Exploring side-chain changes in a nanobody against a beta-catenin-like protein

The target was the Beta-catenin-like protein 1 N-terminal domain-containing protein from Amphimedon queenslandica.

Target sequence: MPEGELTDEQKLKLLQNLSDDEDENPEVLDAGAVKRMLLSFEKQVLKNQEMRIKFPDQPDKFMESELELNDEIQSLHIISTVPQYYSLLIGARTINTLCGLLTHDNSDICIAVIDLLQELTDTSSIDETEYTEALVEELLNEKVRKY

Starting nanobody, numbered sequentially along the chain: DVQLVESGGGLVQAGGSLRLSCAASGFTFSDYSMYWGRQAPGKGREWVSGITRNGNMKAYASSVKGRFTISRDNAKNTLYLQMNNLKPEDTALYYCVKKKRPNGGGLSGDDDYDYWGQGTQVTVSS

All structures and binding effects described here were computed, and none was measured experimentally.

The first candidate combined Y35W in CDR1 with G105Y and G106P in CDR3. Y35 had rested against target E64 and hydrogen-bonded to target E68, while neither glycine made steady contact. It was a poorer predicted binder than the starting sequence. The pose shifted, and W35 lay against target E64 and L67 without the bond to E68. The new CDR3 residues only grazed the target, probably offering little compensation.

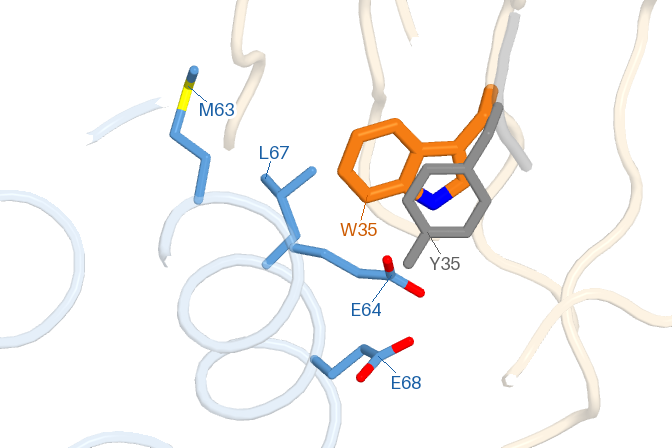
Y35W near target E64, L67 and E68, with the old side chain gray, the new one orange and target residues blue. The close-ups each come from a single predicted structure, whose polar contacts are dashed; the text follows the consensus of the predictions, so the two can differ.

Two CDR2 changes, G50K and A59Y, were tried on the starting sequence. G50 had brushed target L67, and A59 had packed against target M63 and L67. The candidate underperformed badly in silico. No reliable pose emerged, perhaps because this hydrophobic patch left little room for larger side chains.

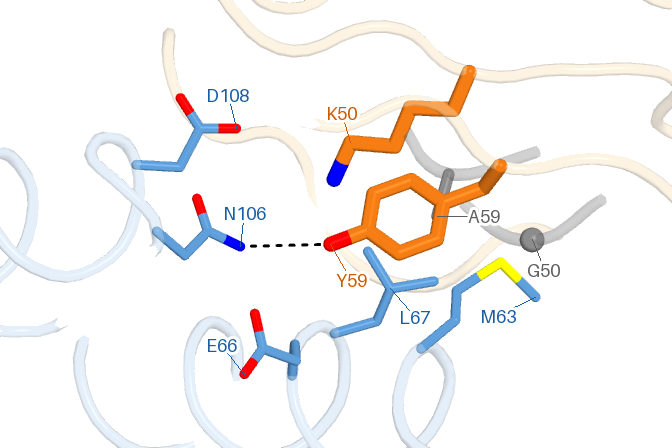
A59Y and G50K near target M63, E66 and L67.

R53I and K58S in CDR2 were combined with G106A. R53 had held target D71 through packing, a salt bridge and a backbone hydrogen bond; K58 had skimmed target L67, and G106 had no steady partner. The combination was predicted to be deleterious. I53 kept the packing and backbone bond but lost the salt bridge, and the pose shifted, costing binder K99 its packing against target E64. Either loss may have mattered.

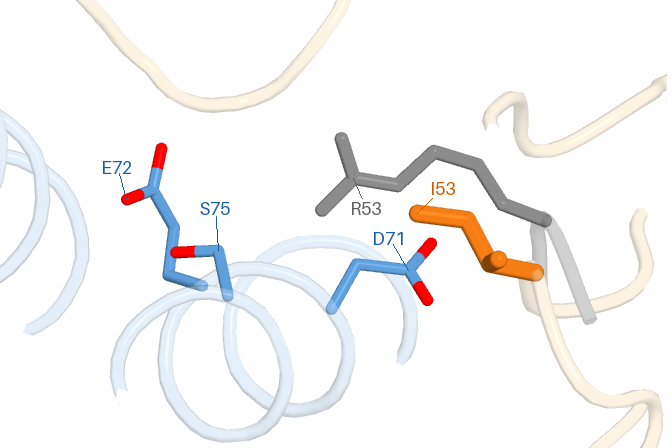
R53I beside target D71, E72 and S75.

Next came K99R and G104T, both in CDR3. K99 had formed a salt bridge with target E64, and G104 had lightly touched target K47 and E68. This was a much poorer predicted binder, with no dependable pose. Arginine preserved the charge, so its shape, or threonine's restriction of the loop, may have been responsible.

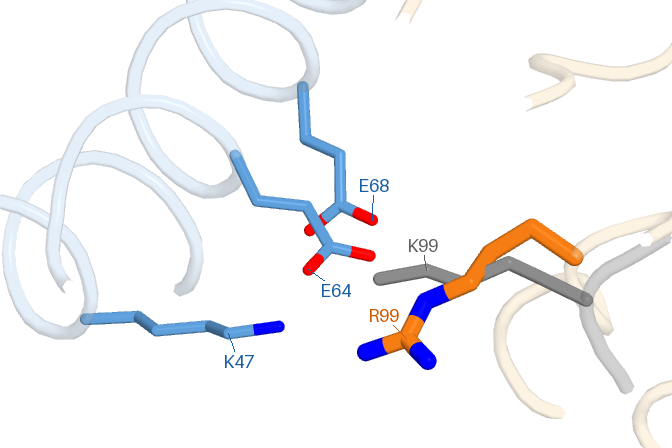
K99R overlaid on the parent's pose, near target K47, E64 and E68.

Another candidate carried Y35R, G106P and L107I. Y35 had contacted target E64 and E68, whereas the two CDR3 residues had no steady contacts. It outperformed the starting design in silico and became the parent sequence. In a shifted pose, R35 formed a salt bridge with target E64 and packed against L67, while I107 met target P26. Binder S33, W47 and R53 gained hydrogen bonds to target D71, E64 and S75, respectively. A positive charge plausibly suited this acidic surface, though no single change could be credited.

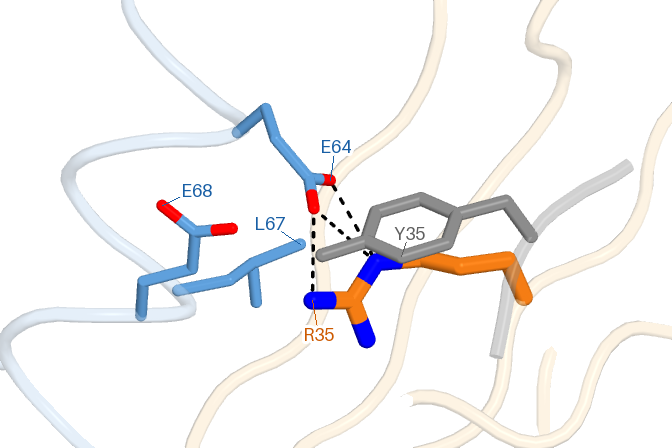
Y35R among target E64, L67 and E68.

S33T, R35Q and G104Y were then introduced. In the parent, S33 hydrogen-bonded to target D71, R35 paired with target E64, and G104 grazed the target around M37. These changes were predicted to be strongly deleterious. T33 kept its bond and Y104 packed against M37, but Q35 offered E64 only a neutral partner, and binder W47 lost its bond to E64. Weaker anchoring there was a likely cause.

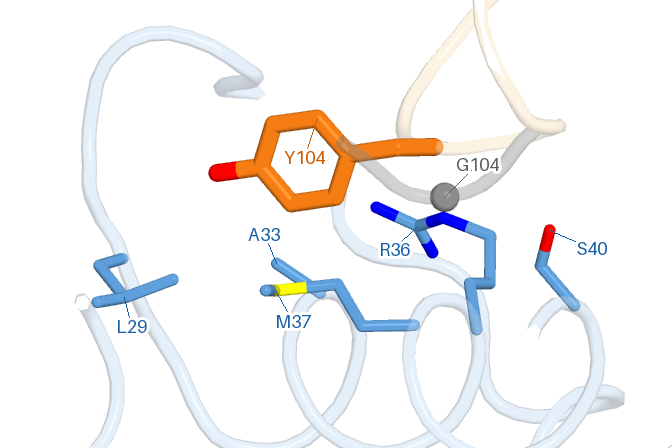
G104Y near target R36, M37 and S40.

R35T and K99S replaced both binder residues that formed salt bridges with target E64. The candidate fell far below the parent in silico and had no reliable pose. Short, neutral side chains presumably could neither reach the glutamate as well nor balance its charge.

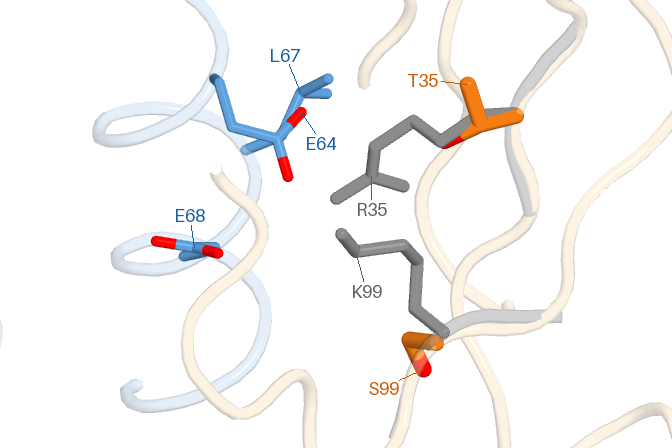
R35T and K99S overlaid on the parent's pose, near target E64, L67 and E68.

N103L, G104I and I107T altered CDR3, where N103 had a backbone hydrogen bond with target S40, G104 made glancing contacts and I107 rested on target P26. Together they were predicted to be neutral, and the parent stayed. L103 packed against target R36 and S40, I104 hardly touched the target, and T107 lost steady contact. Gains and losses may have cancelled.

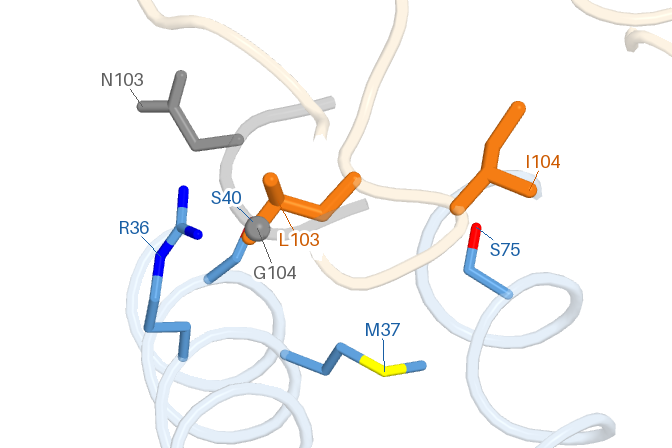
N103L and G104I near target R36, M37, S40 and S75, with the parent overlaid on the new pose.

G50A was paired with R53H. G50 lay just against target L67, and R53 bonded to target D71 and S75. The result was a far poorer predicted binder whose pose was uncertain. Even a methyl group may have crowded position 50, although histidine could also have fitted poorly.

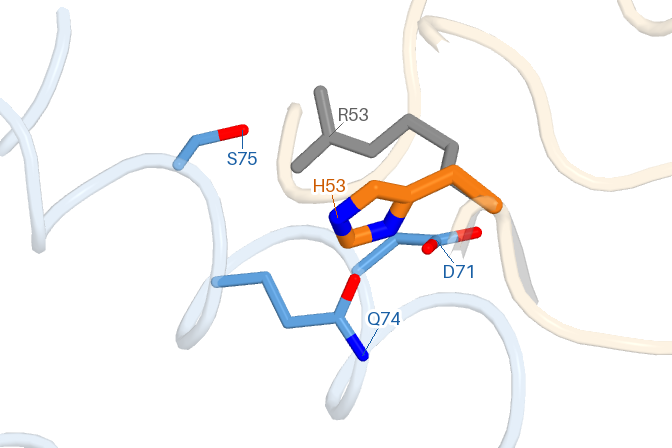
R53H overlaid on the parent's pose, beside target D71, Q74 and S75.

R35Q and P102G replaced the arginine paired with target E64 and a CDR3 proline resting on target D71 and E72. The candidate underperformed severely in silico, yielding no trustworthy pose. Loss of the charge was again a suspect, and glycine may also have loosened the loop.

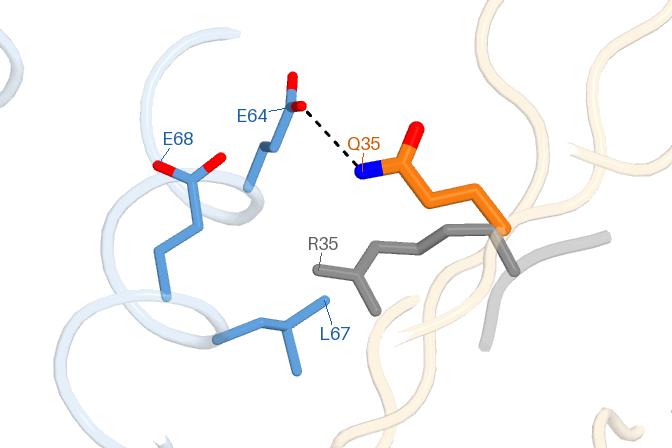
R35Q near target E64, L67 and E68.

R53I was tried with N103Y. R53 had a salt bridge with target D71 and hydrogen bonds to D71 and S75, while N103 had a backbone bond with target S40. This candidate was a better predicted binder and became the parent sequence. I53 packed against D71 and kept a backbone bond to it, and Y103 lay against target M37 and S75. The ring's broad packing surface may have outweighed the lost polar contacts. R53I had also appeared in a poorer candidate, so its own contribution remained unclear.

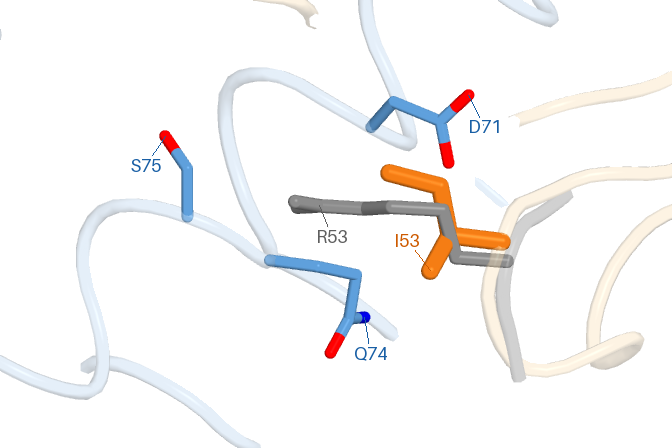
R53I beside target D71, Q74 and S75.

G50S, G105Q and S108D followed. Of the original residues, only G50 reached the target, just touching its L67. The set was predicted to be highly deleterious, and no convincing pose formed. Crowding at position 50 was possible, as was repulsion between the added aspartate and the acidic target.

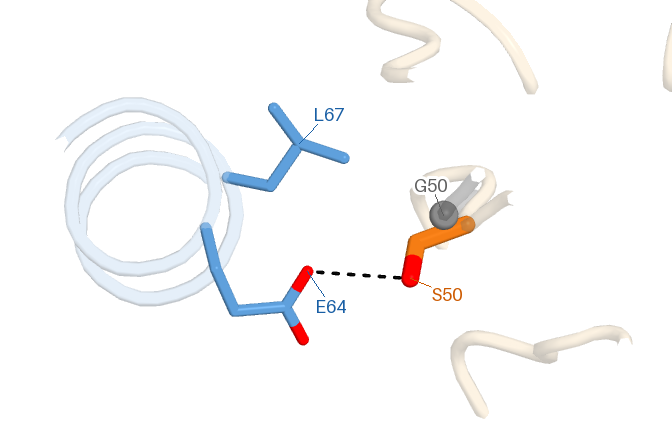
G50S near target E64 and L67.

P102H and S108R changed two CDR3 positions. P102 packed against target D71 and E72 and had a backbone bond with target S40; S108 had no steady contact. The candidate matched the parent in silico and was not carried forward. H102 kept the backbone bond and packed against target E68 instead, apparently an even trade, while R108 found no lasting partner.

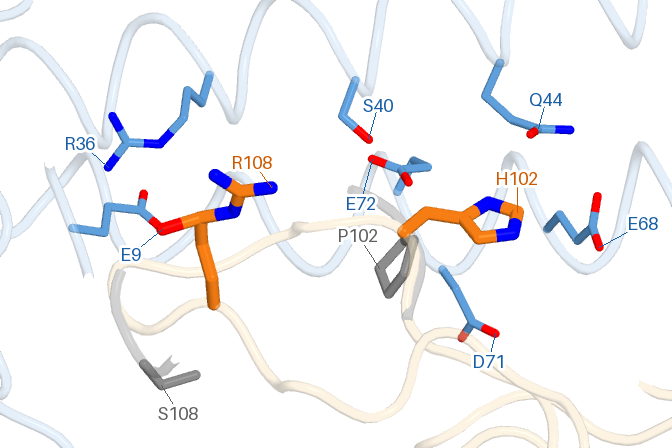
P102H and S108R, with target residues including S40, E68, D71 and E72.

G50P, N56I and M57L all fell in CDR2. G50 bordered target L67, N56 hydrogen-bonded to target N70, and M57 lay across target E66, L67, N70 and D108. This was a much poorer predicted binder, lacking a reliable pose. Isoleucine could not supply a side-chain hydrogen bond, and proline may have distorted the strand.

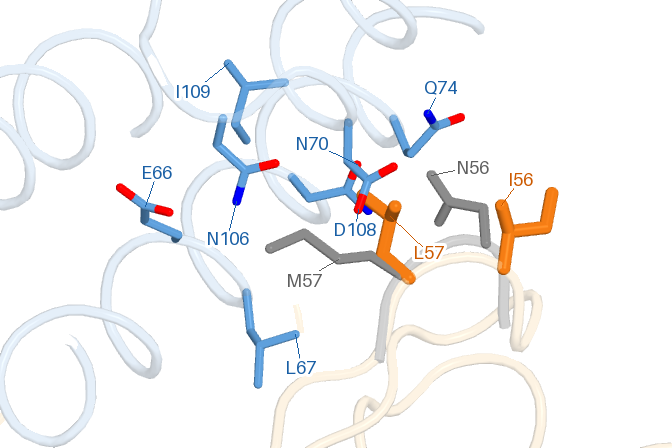
M57L and N56I overlaid on the parent's pose, near target E66, L67, N70 and D108.

R35N, N56V and K99L replaced the two positive partners of target E64 and the hydrogen-bond partner of target N70. The candidate underperformed by a wide margin in silico. Its pose was unresolved, consistent with removing polar anchors at both sites.

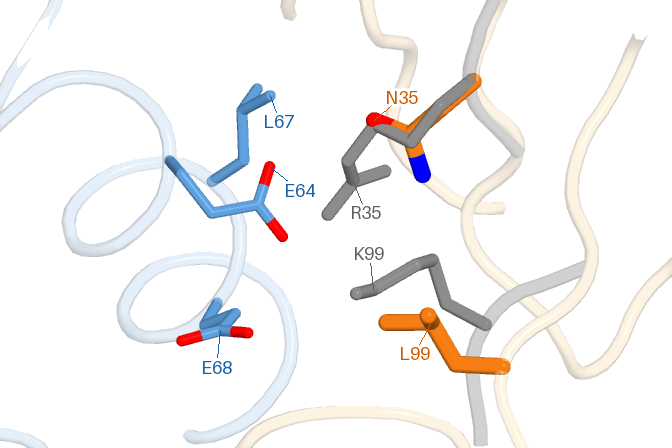
R35N and K99L overlaid on the parent's pose, near target E64, L67 and E68.

G50V, K99R and S108N were made together. G50 had grazed target L67, K99 had paired with target E64, and S108 had no steady partner. A strongly deleterious effect was predicted, with no dependable pose. Added bulk at either 50 or 99 could have explained it.

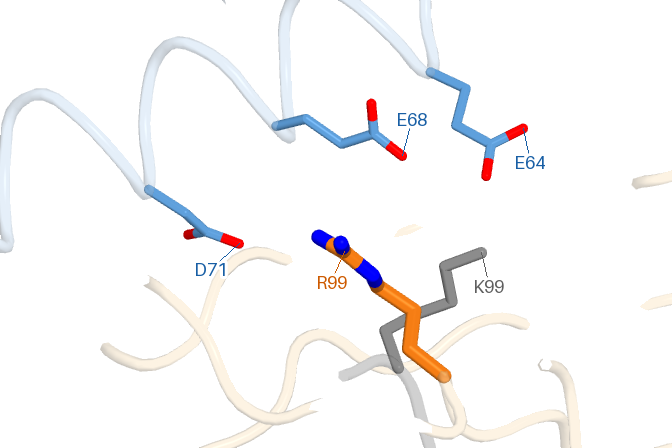
K99R near target E64, E68 and D71.

I53T, K99Y and Y103D replaced residues contacting target D71, E64 and the M37–S75 patch, respectively. The candidate was a far poorer predicted binder and could not be placed with confidence. Removing a positive charge while adding a negative one probably suited this acidic face badly.

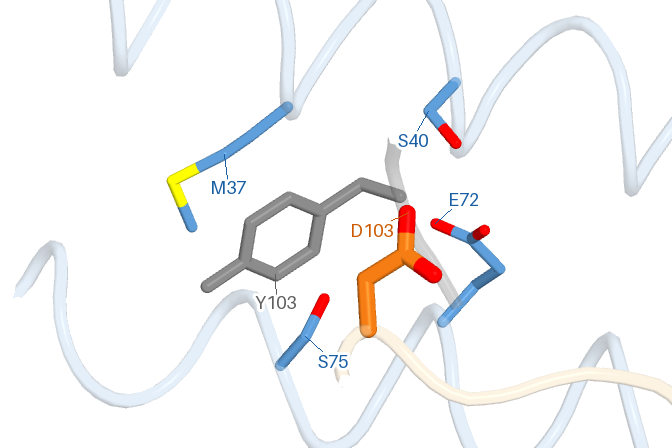
Y103D overlaid on the parent's pose, near target M37, S40, E72 and S75.

S33T, M57G and P102T touched all three CDRs. S33 had bonded to target D71, M57 had covered the area around target L67, and P102 had contacted target S40, D71 and E72. This candidate greatly underperformed in silico, without a credible pose. Losing methionine's broad packing was one plausible cause.

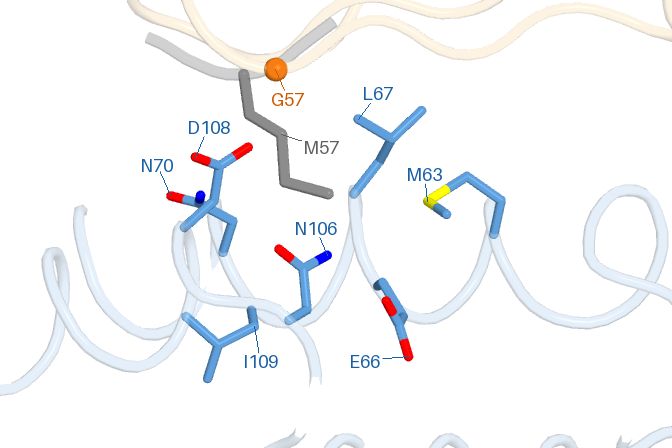
M57G near target E66, L67, N70 and D108.

The best design carried Y35R, R53I, N103Y, G106P and L107I. It was a far better predicted binder than the starting nanobody, and its interface was modelled with confidence.

Final sequence: DVQLVESGGGLVQAGGSLRLSCAASGFTFSDYSMRWGRQAPGKGREWVSGITINGNMKAYASSVKGRFTISRDNAKNTLYLQMNNLKPEDTALYYCVKKKRPYGGPISGDDDYDYWGQGTQVTVSS

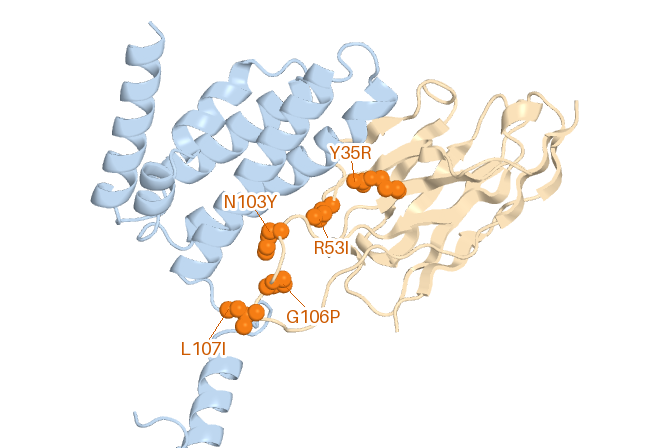
The final complex, with the target pale blue, the binder pale orange and the side chains that differ from the start as orange spheres.

For this largely helical, acidic surface, the predictions favored positive side chains facing target E64, namely binder R35 and K99, supported by a hydrogen bond from W47. They favored nonpolar packing around target M63 and L67, supplied by binder A59 and M57 with T52 alongside, and an aromatic ring at binder 103 against target M37 and S75. Small polar binder residues completed the interface: S33 bonded to target D71, N54 to Q74, N56 to N70 and S62 to D60. Binder 53 could do without its charge, with isoleucine keeping the packing and backbone bond at target D71, and binder 102 accepted proline or histidine.

The predictions argued against replacing binder R35 or K99, even with arginine at 99, and against any of the side chains tried in place of G50. Adding aspartate to CDR3 or stripping the side chain from M57 also accompanied large predicted losses. Because every candidate combined changes, these preferences were inferred from patterns rather than isolated effects.